Mutating a nanobody against a Clostridium perfringens DUF4391 protein

The target is a DUF4391 domain-containing protein from Clostridium perfringens.

Target sequence: MDIKEVLDLPVKSVVNKKLPKNQIQGKVDKKSSDILTKDVEGIYIYSVLNKSTSNIMPYQNEDFNISEVMVLEVKLREIKNINTIRKIFHNIIPNPIILVLSYEGKIEISVGMKRLNKNDSMKVILGDIVLTKFIDLVNTESYEKKFLEQIKITSLPQLNLYELYKSLENHIVLTKFFEVVDDYIVGVDKIDKALELLNKYEKFEEEINTYEKNKKAEANFGRQMEWHVKIKKLEKKLDSLKEEMKGLC

Starting nanobody: QVQLVESGGGLVQPGGSLRLSCAASGRLLNLYAINWVRQPPGKGLEWVSGITWSLGITTYADSVEGRFTIIRDNDKKMVYLQMTSLKTEDTAVYYCAKGPWYSKVSDLDYEGQGTQVTVSS

Backbone model:
């Protein structure tokens, strides 16, 4: 299964042009350049989504100038420097990209929203990069199939490129459902509620981890038991949250 | 906003060479490609070549690939079209235009009067 099928890319948007590494290596430091030489097999501008290729409108205001979204495929030889590679590509391309890193039949999808730099009109500001774990395209789990169906370009908002990209960003964040509930949401109307529940889940999980550390560090048996009781109460709240999360799937 | 001014047209014989220049100015150049489009006598506009400002990624129409080279000089804010092996069918007014990296002629913004290229014996 190739990226065109995975994302259901418009035929007009497909470019599939190889980008020579030396065009990138001149724009990064020596260490990053060496990583590209060693770990990257090939770089492909797979598609470009803009008004003419996708009939999806640009989004332009004081904070954004999004007239195209590029789907960039990077084929990897090695994954040990994958975090550096991801940052390189999101940083050097000023327009928003859908970065697809492929390795041995598996893909990672990442996005990072770009905002205008009010201090330098020739630069942009990269927001947080969100990413999936590797998805095996040969042995795809049912919840991964639900996710992949909902990130097809035709399944994302068609109003403008910002709404499309933001929805994709939200879906990528929501892949944490895979680990929490072994399932995935169905329906664009569920995104906001799903993000809310996931945030609550992660906050309770963080509190439990903190209380577990306090319990282990506690010398007094009675206070150890007080921590234990607090942990059990939070675990019940997590179970309730998991049931709410499952209700969105 | 981006402002583009073309120059460098002229009369050449078939097989000859000519270099067109496009002076670019304005904001947000890094987000766009600069393109050459042409209008042959009595015909509509057709896209010739493009180059992305930030990365220098080049694209060419099939009719000019191998003969034309698009070149970017970010320091001088110039884009050039180096034309070689010119044919009579390359005769047109050439315009420099801003647009998305992969765009149709209708998506391109151009304001200049163009520069005439005439390929004739």
């Amino acid at each position: 299964m190739d990226i065109k099928e995975v994302l259901d890319l418009p035929v007009k948007s497909v470019v599939n042009k190889k980008l020579p590494k030396n065009q990138i290596q001149g724009k990064v430091d020596k260490k990053s350049s060496d990583i590209l030489t060693k770990d990257v097999e090939g770089i492909y501008i797979y598609s470009v989504l803009n008004k003419s290729t996708s009939n999806i409108m640009p989004y332009q205001n004081e904070d954004f100038n999004i007239s195209e979204v590029m789907v960039l495929e990077v084929k990897l030889r090695e994954i040990k420097n994958i975090n550096t590679i991801r940052k390189i590509f999101h940083n050097i391309i000023p327009n928003p990209i859908i970065l697809v890193l492929s390795y041995e039949g598996k893909i990672e999808i990442s996005v990072g929203m770009k905002r205008l730099n009010k201090n330098d009109s020739m630069k942009v500001i990269l927001g947080d990069i969100v990413l999936t774990k590797f998805i095996d395209l040969v042995n795809t789990e049912s919840y991964e199939k639900k996710f992949l169906e909902q990130i097809k370009i035709t399944s994302l908002p068609q109003l403008n490129l910002y709404e499309l990209y933001k929805s994709l960003e939200n879906h990528i964040v929501l892949t944490k459902f895979f680990e929490v509930v072994d399932d995935y949401i169905v329906g664009v109307d569920k995104i906001d509620k799903a993000l809310e529940l996931l945030n609550k889940y992660e906050k309770f999980e963080e509190e439990i981890n903190t209380y577990e550390k306090n319990k282990k560090a506690e010398a007094n048996f009675g206070r150890q038991m007080e921590w234990h009781v607090k942990i059990k109460k939070l675990e019940k709240k997590l179970d309730s949250l998991k049931e709410e999360m499952k209700g969105l799937c | 906003q981006v402002q583009l001014v073309e120059s460098g047209g002229g009369l050449v014989q078939p097989g000859g060479s000519l270099r067109l220049s496009c002076a670019a100015s304005g904001r947000l150049l890094n987000l766009y490609a600069i393109n050459w489009v042409r209008q042959p006598p009595g015909k509509g506009l057709e896209w010739v070549s493009g180059i992305t400002w930030s990365l220098g990624i080049t694209t060419y129409a099939d009719s000019v690939e191998g003969r034309f080279t698009i070149i970017r000089d970010n320091d001088k804010k110039m884009v050039y079209l180096q034309m070689t092996s010119l044919k009579t069918e390359d005769t047109a007014v050439y315009y420099c235009a801003k647009g998305p990296w992969y765009s149709k002629v209708s998506d391109l913004d151009y304001e200049g009067q163009g520069t005439q290229v005439t390929v004739s014996s």

All structures and effects on binding here are computed predictions, not measurements.

1. L28Y+P100G. Binder Leu28 rests against target Asn65, and binder Pro100 against target Asn50. The variant likely binds more tightly than the start and becomes the current lead. Tyr28 lies against target Leu116 and Ser121 and hydrogen-bonds to the Asn117 backbone, while Gly100 grazes target Glu68. The ring's fit, a freer loop, or both may help.

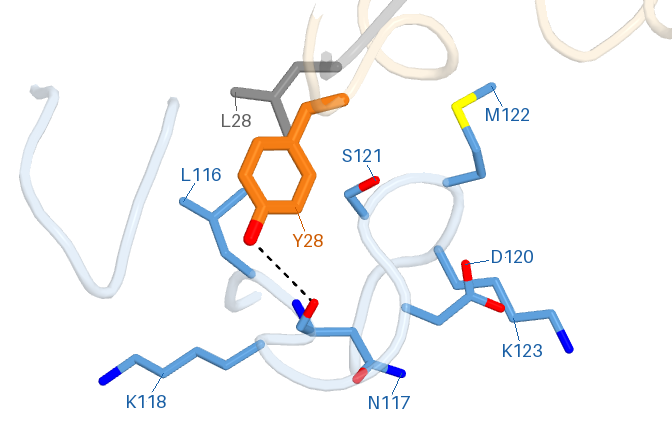
L28Y near target Leu116, Asn117 and Ser121, with the old side chain gray, the new one orange and target residues blue. Here and below, any dashes link polar atoms that lie close in one sampled model; the text follows the consensus of the predictions, so the two can differ.

2. Y28W+G100H. Binder Tyr28 touches target Leu116, Asn117 and Ser121, and Gly100 skims target Glu68. The pair appears detrimental to predicted binding. Trp28 loses the hydrogen bond to target Asn117, and His100 presses against target Ser67 and Glu68. Either the missing bond or crowding could be responsible.

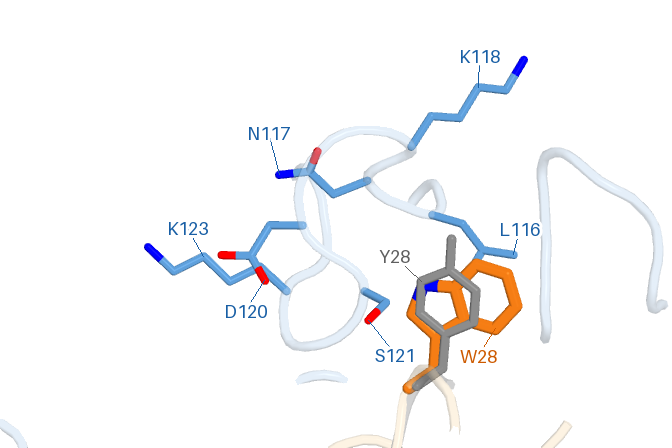
Y28W beside target Leu116, Asn117 and Ser121.

3. Y28L+G100N. The binder again gives up the tyrosine bonded to target Asn117 and the glycine near target Glu68. The computed result is a loss in affinity. Leu28 touches target Asn65 and Leu116, and Asn100 hydrogen-bonds to target Ser67. These contacts apparently do not replace what tyrosine and glycine provide.

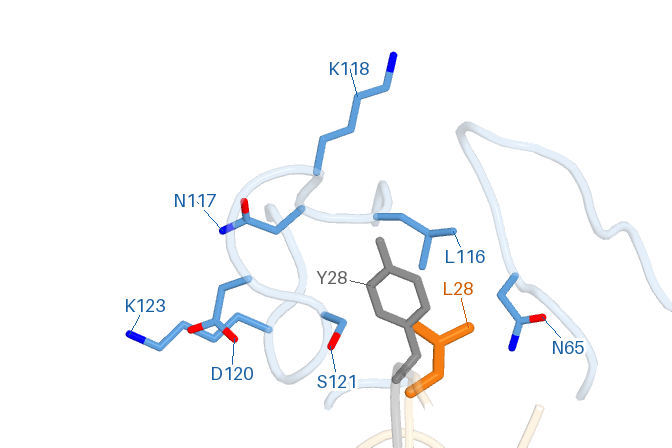
Y28L with target Asn65, Leu116 and Asn117.

4. L31K+K104N. Binder Leu31 sits against target Asn65 and Pro94, while Lys104 hardly reaches target Lys12 and Ser52. The variant shows reduced binding in the model. Lys31 adds hydrogen bonds to target Asn65, Pro94 and Asn95, and Asn104 bonds to target Ser52. Partly burying a charge may cost more than these bonds repay.

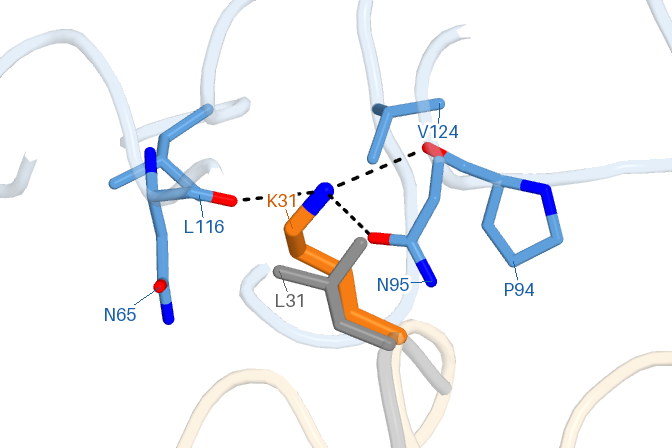
L31K among target Asn65, Pro94 and Asn95.

5. Y28G+L55F. Binder Tyr28 covers target Leu116 and Ser121, and Leu55 leans on target Lys27. Binding is predicted to be much looser than the current lead's. Gly28 keeps only the backbone hydrogen bond to target Ser121, while Phe55 contacts target Lys27 and Ile92. Removing the tyrosine ring is the likelier cause, though it is not tested alone.

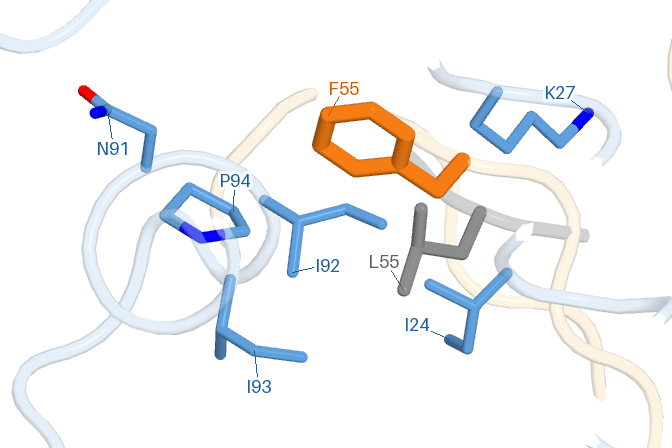
L55F near target Lys27 and Ile92.

6. Y28W+Y102L. Binder Tyr28 bonds to target Asn117, and Tyr102 spans target Val15, Lys17, Ile45 and Val48. The pair appears inconsequential for predicted binding and is not kept. Trp28 loses that bond but spreads over target Leu116, Asn117, Asp120 and Ser121, while Leu102 retains only target Val15. Both may be tolerated, or a gain may offset a loss.

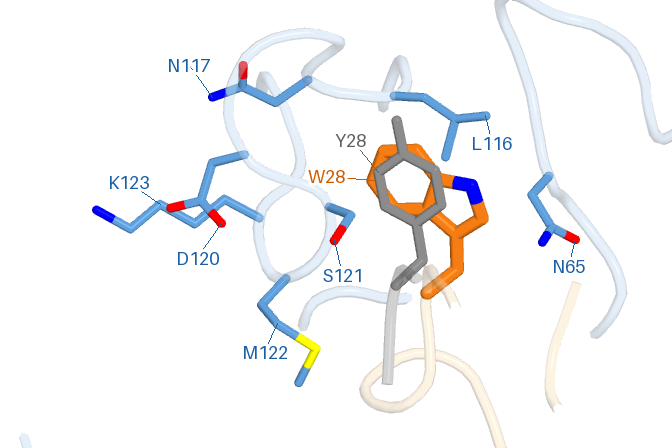
Y28W alongside target Leu116, Asn117, Asp120 and Ser121.

7. R27Y+W101F. Binder Arg27 touches target Ser121, and Trp101 nestles against target Met70 and Ile93. Computed affinity is about unchanged, so the current lead stays. Tyr27 still meets target Ser121. Phe101 shifts to target Val48, keeping a backbone hydrogen bond to Glu68 and adding one to Asn50, which may compensate for its smaller ring.

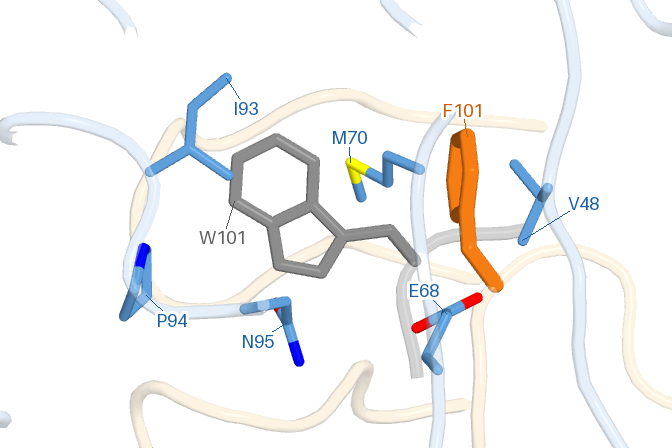
W101F with target Val48, Glu68, Met70 and Ile93.

8. Y28E+I57T. Binder Tyr28 lies over target Leu116 and Ser121, and Ile57 contacts target Leu19. The variant shows weaker predicted binding. Glu28 hydrogen-bonds to target Asn65 instead of Asn117, and Thr57 only brushes target Leu19 and Gln23. Both mutations remove nonpolar surface beside a target leucine, a plausible cost.

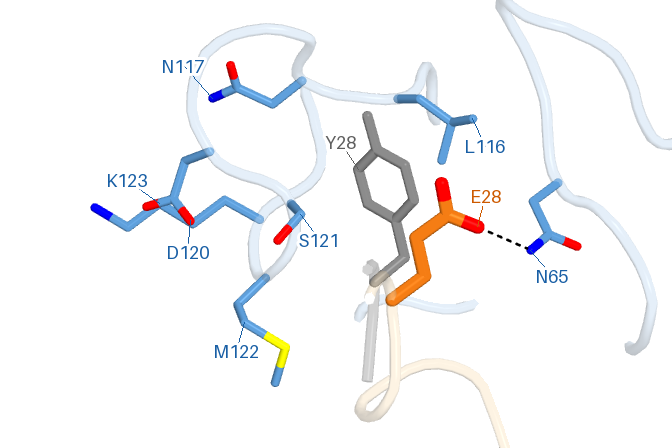
Y28E near target Asn65, Leu116 and Asn117.

9. N30W+W53Y. Binder Asn30 and Trp53 both touch target Met122, with Asn30 hydrogen-bonded to its backbone. This binder is expected to hold more loosely than the current lead. Trp30 reaches target Pro94 and Ser121 through Lys123 but lacks that bond. Binder Tyr53 scarcely meets target Met122 and binder Leu29 loses it, suggesting a disturbed fit around the methionine.

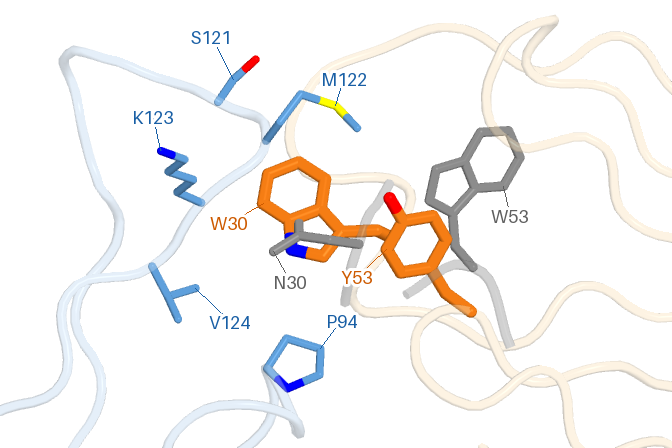
N30W+W53Y around target Pro94, Ser121, Met122 and Lys123.

10. Y32Q+G100N. Binder Tyr32 hydrogen-bonds to target Asn65, and Gly100 grazes target Glu68. In the model, the pair appears harmful to binding. Gln32 has no lasting contact, while Asn100 again bonds to target Ser67. The lost tyrosine bond may matter, as may a preference for glycine at binder position 100.

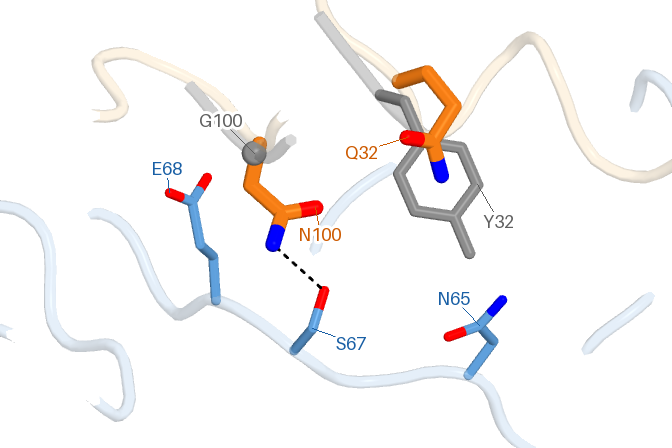
Y32Q+G100N with target Asn65, Ser67 and Glu68.

11. Y102F+D107G. Binder Tyr102 covers target Val15, Lys17, Ile45 and Val48, and Asp107 hydrogen-bonds to target Ser52. The prediction is a gain in affinity, and both mutations join the current lead. Phe102 keeps the same neighbors, Gly107 makes no stable contact, and binder Leu55 and Trp101 pick up target Ile24 and Ile45, respectively. The largely nonpolar patch may prefer a ring without a hydroxyl, though removing the aspartate could also help.

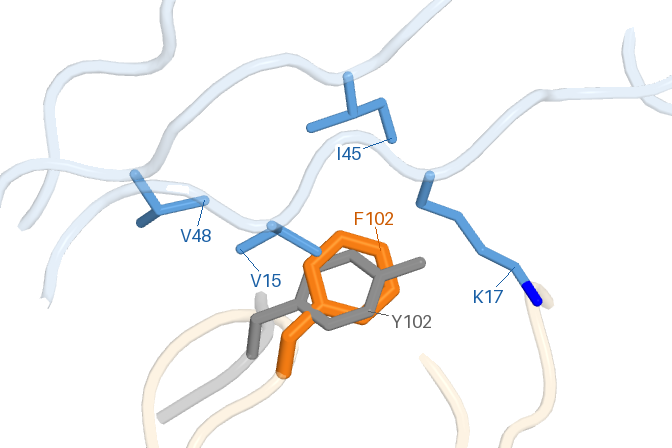
Y102F against target Val15, Lys17, Ile45 and Val48.

12. Y28G+F102R. Binder Tyr28 rests on target Leu116 and Ser121, and Phe102 on the target patch around Ile45. The variant shows greatly reduced predicted binding. Gly28 retains just its backbone bond, and Arg102 only skims target Val15. Stripping aromatic contact from separate patches probably explains the size of the drop.

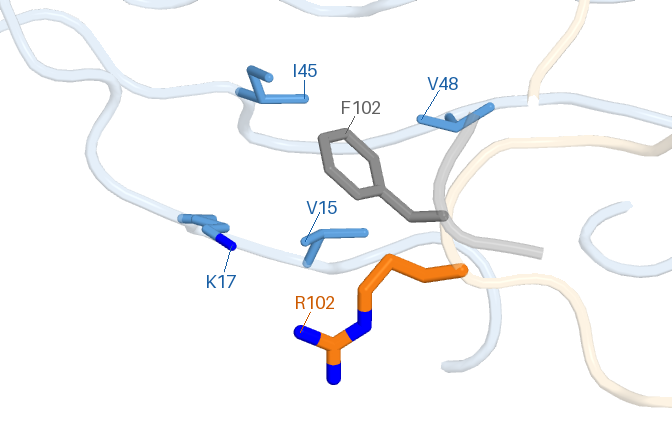
F102R beside target Val15, Lys17, Ile45 and Val48.

13. T52I+I57M. Binder Thr52 has no persistent target contact, and Ile57 touches target Leu19. Binding is predicted to be tighter, making this the current lead. Ile52 also makes no lasting contact, while Met57 lightly brushes target Lys17, Lys18, Leu19, Gln23 and Ile45. Binder Leu55 moves from target Ile24 and Lys27 to Leu19, and binder Lys77 reaches target Met122. The mutated residues' own contacts do not explain the gain; the loop may settle differently.

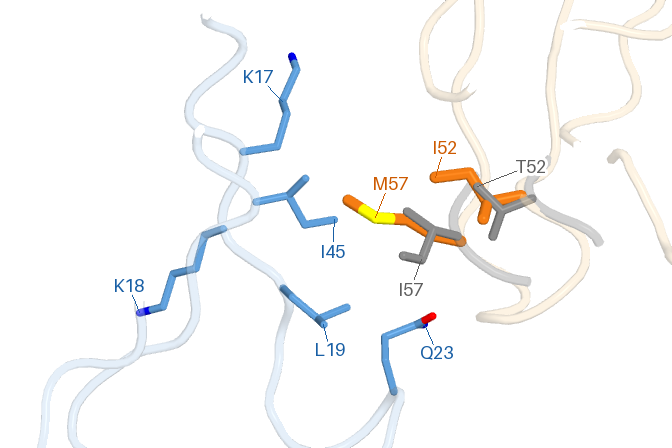
T52I+I57M with target Lys17, Leu19, Gln23 and Ile45.

14. Y28L+S54R. Binder Tyr28 engages target Leu116, Asn117 and Ser121, and Ser54 abuts target Pro94. The pair appears strongly detrimental to modelled binding. Leu28 loses the bond to target Asn117. Arg54 bonds to the target Ile92 backbone but sits near target Lys27, so charge repulsion may compound the loss of the ring.

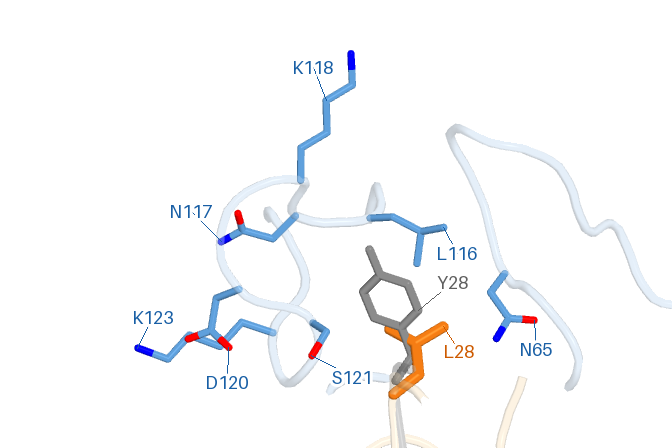
Y28L near target Asn65, Leu116, Asn117 and Ser121.

15. Y28L+M57I. Binder Tyr28 bonds to target Asn117, and Met57 skims the surface around target Leu19. The computed outcome is a large loss in affinity. Leu28 touches target Asn65 and Leu116 without that bond, and Ile57 takes over target Leu19 from binder Leu55. Binder Trp53 and Lys77 both lose target Met122, so the damage may spread beyond the mutated sites.

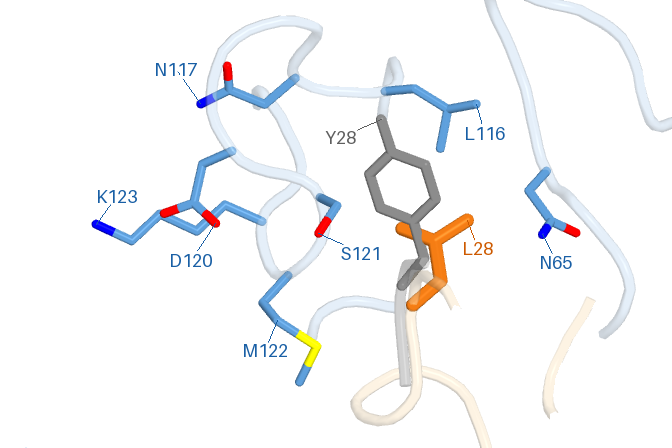
Y28L with target Asn65, Leu116, Asn117 and Met122.

16. S54R+G56V. Binder Ser54 touches target Pro94, and Gly56 just reaches target Gln23. The variant shows much weaker binding in the model. Arg54 again bonds to the target Ile92 backbone, while Val56 only grazes target Gln23 and Lys27. The new contacts offer no clear explanation, but this loop may tolerate bulk poorly or need glycine's flexibility.

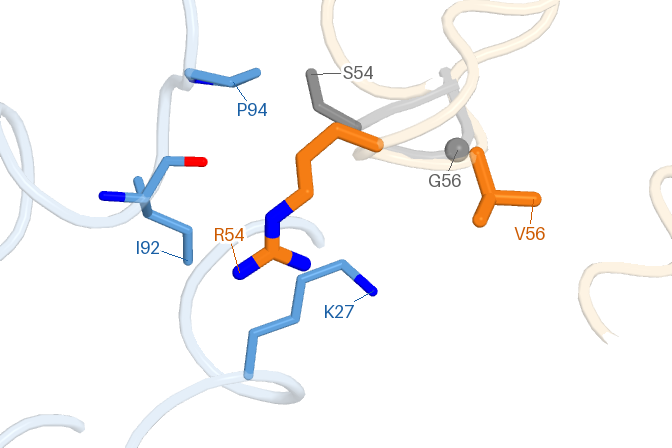
S54R+G56V near target Lys27, Ile92 and Pro94.

The best design comes from round 13 and carries L28Y+T52I+I57M+P100G+Y102F+D107G. It is predicted to bind far better than the start, with a confidently modelled interface.

Final nanobody: QVQLVESGGGLVQPGGSLRLSCAASGRYLNLYAINWVRQPPGKGLEWVSGIIWSLGMTTYADSVEGRFTIIRDNDKKMVYLQMTSLKTEDTAVYYCAKGGWFSKVSGLDYEGQGTQVTVSS

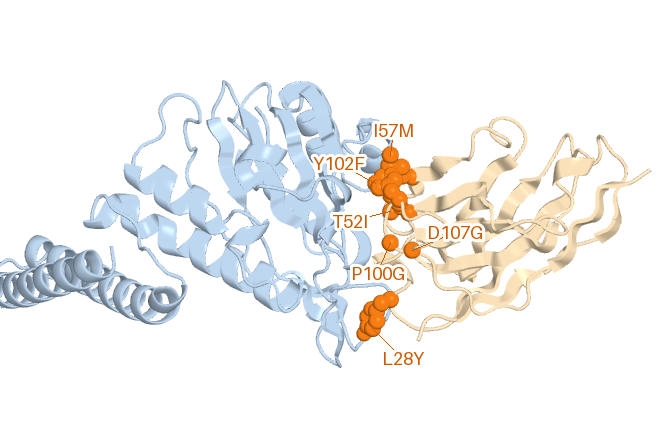
The final complex, with the target pale blue, the binder pale orange and side chains that differ from the start as orange spheres.

Because the mutations come in pairs, preferences at single positions are inferences. The predictions favor an aromatic residue at binder position 28, particularly tyrosine, which covers target Leu116 and Ser121 and bonds to the Asn117 backbone. They also favor glycine at binder position 100, an aromatic at 101 and a nonpolar side chain such as phenylalanine at 102, facing the target surface around Val15, Ile45 and Val48. The better designs keep binder Asn30 and Trp53 on target Met122, and binder Leu31 and Tyr32 by target Asn65. Binder Ile52 and Met57 are favored together.

The predictions disfavor variants that remove the ring at binder position 28, put positive charge at 31, 54 or 102, or enlarge the glycines at 56 and 100. A new hydrogen bond is not enough reason to keep a mutation, since several variants gain one and still lose predicted affinity.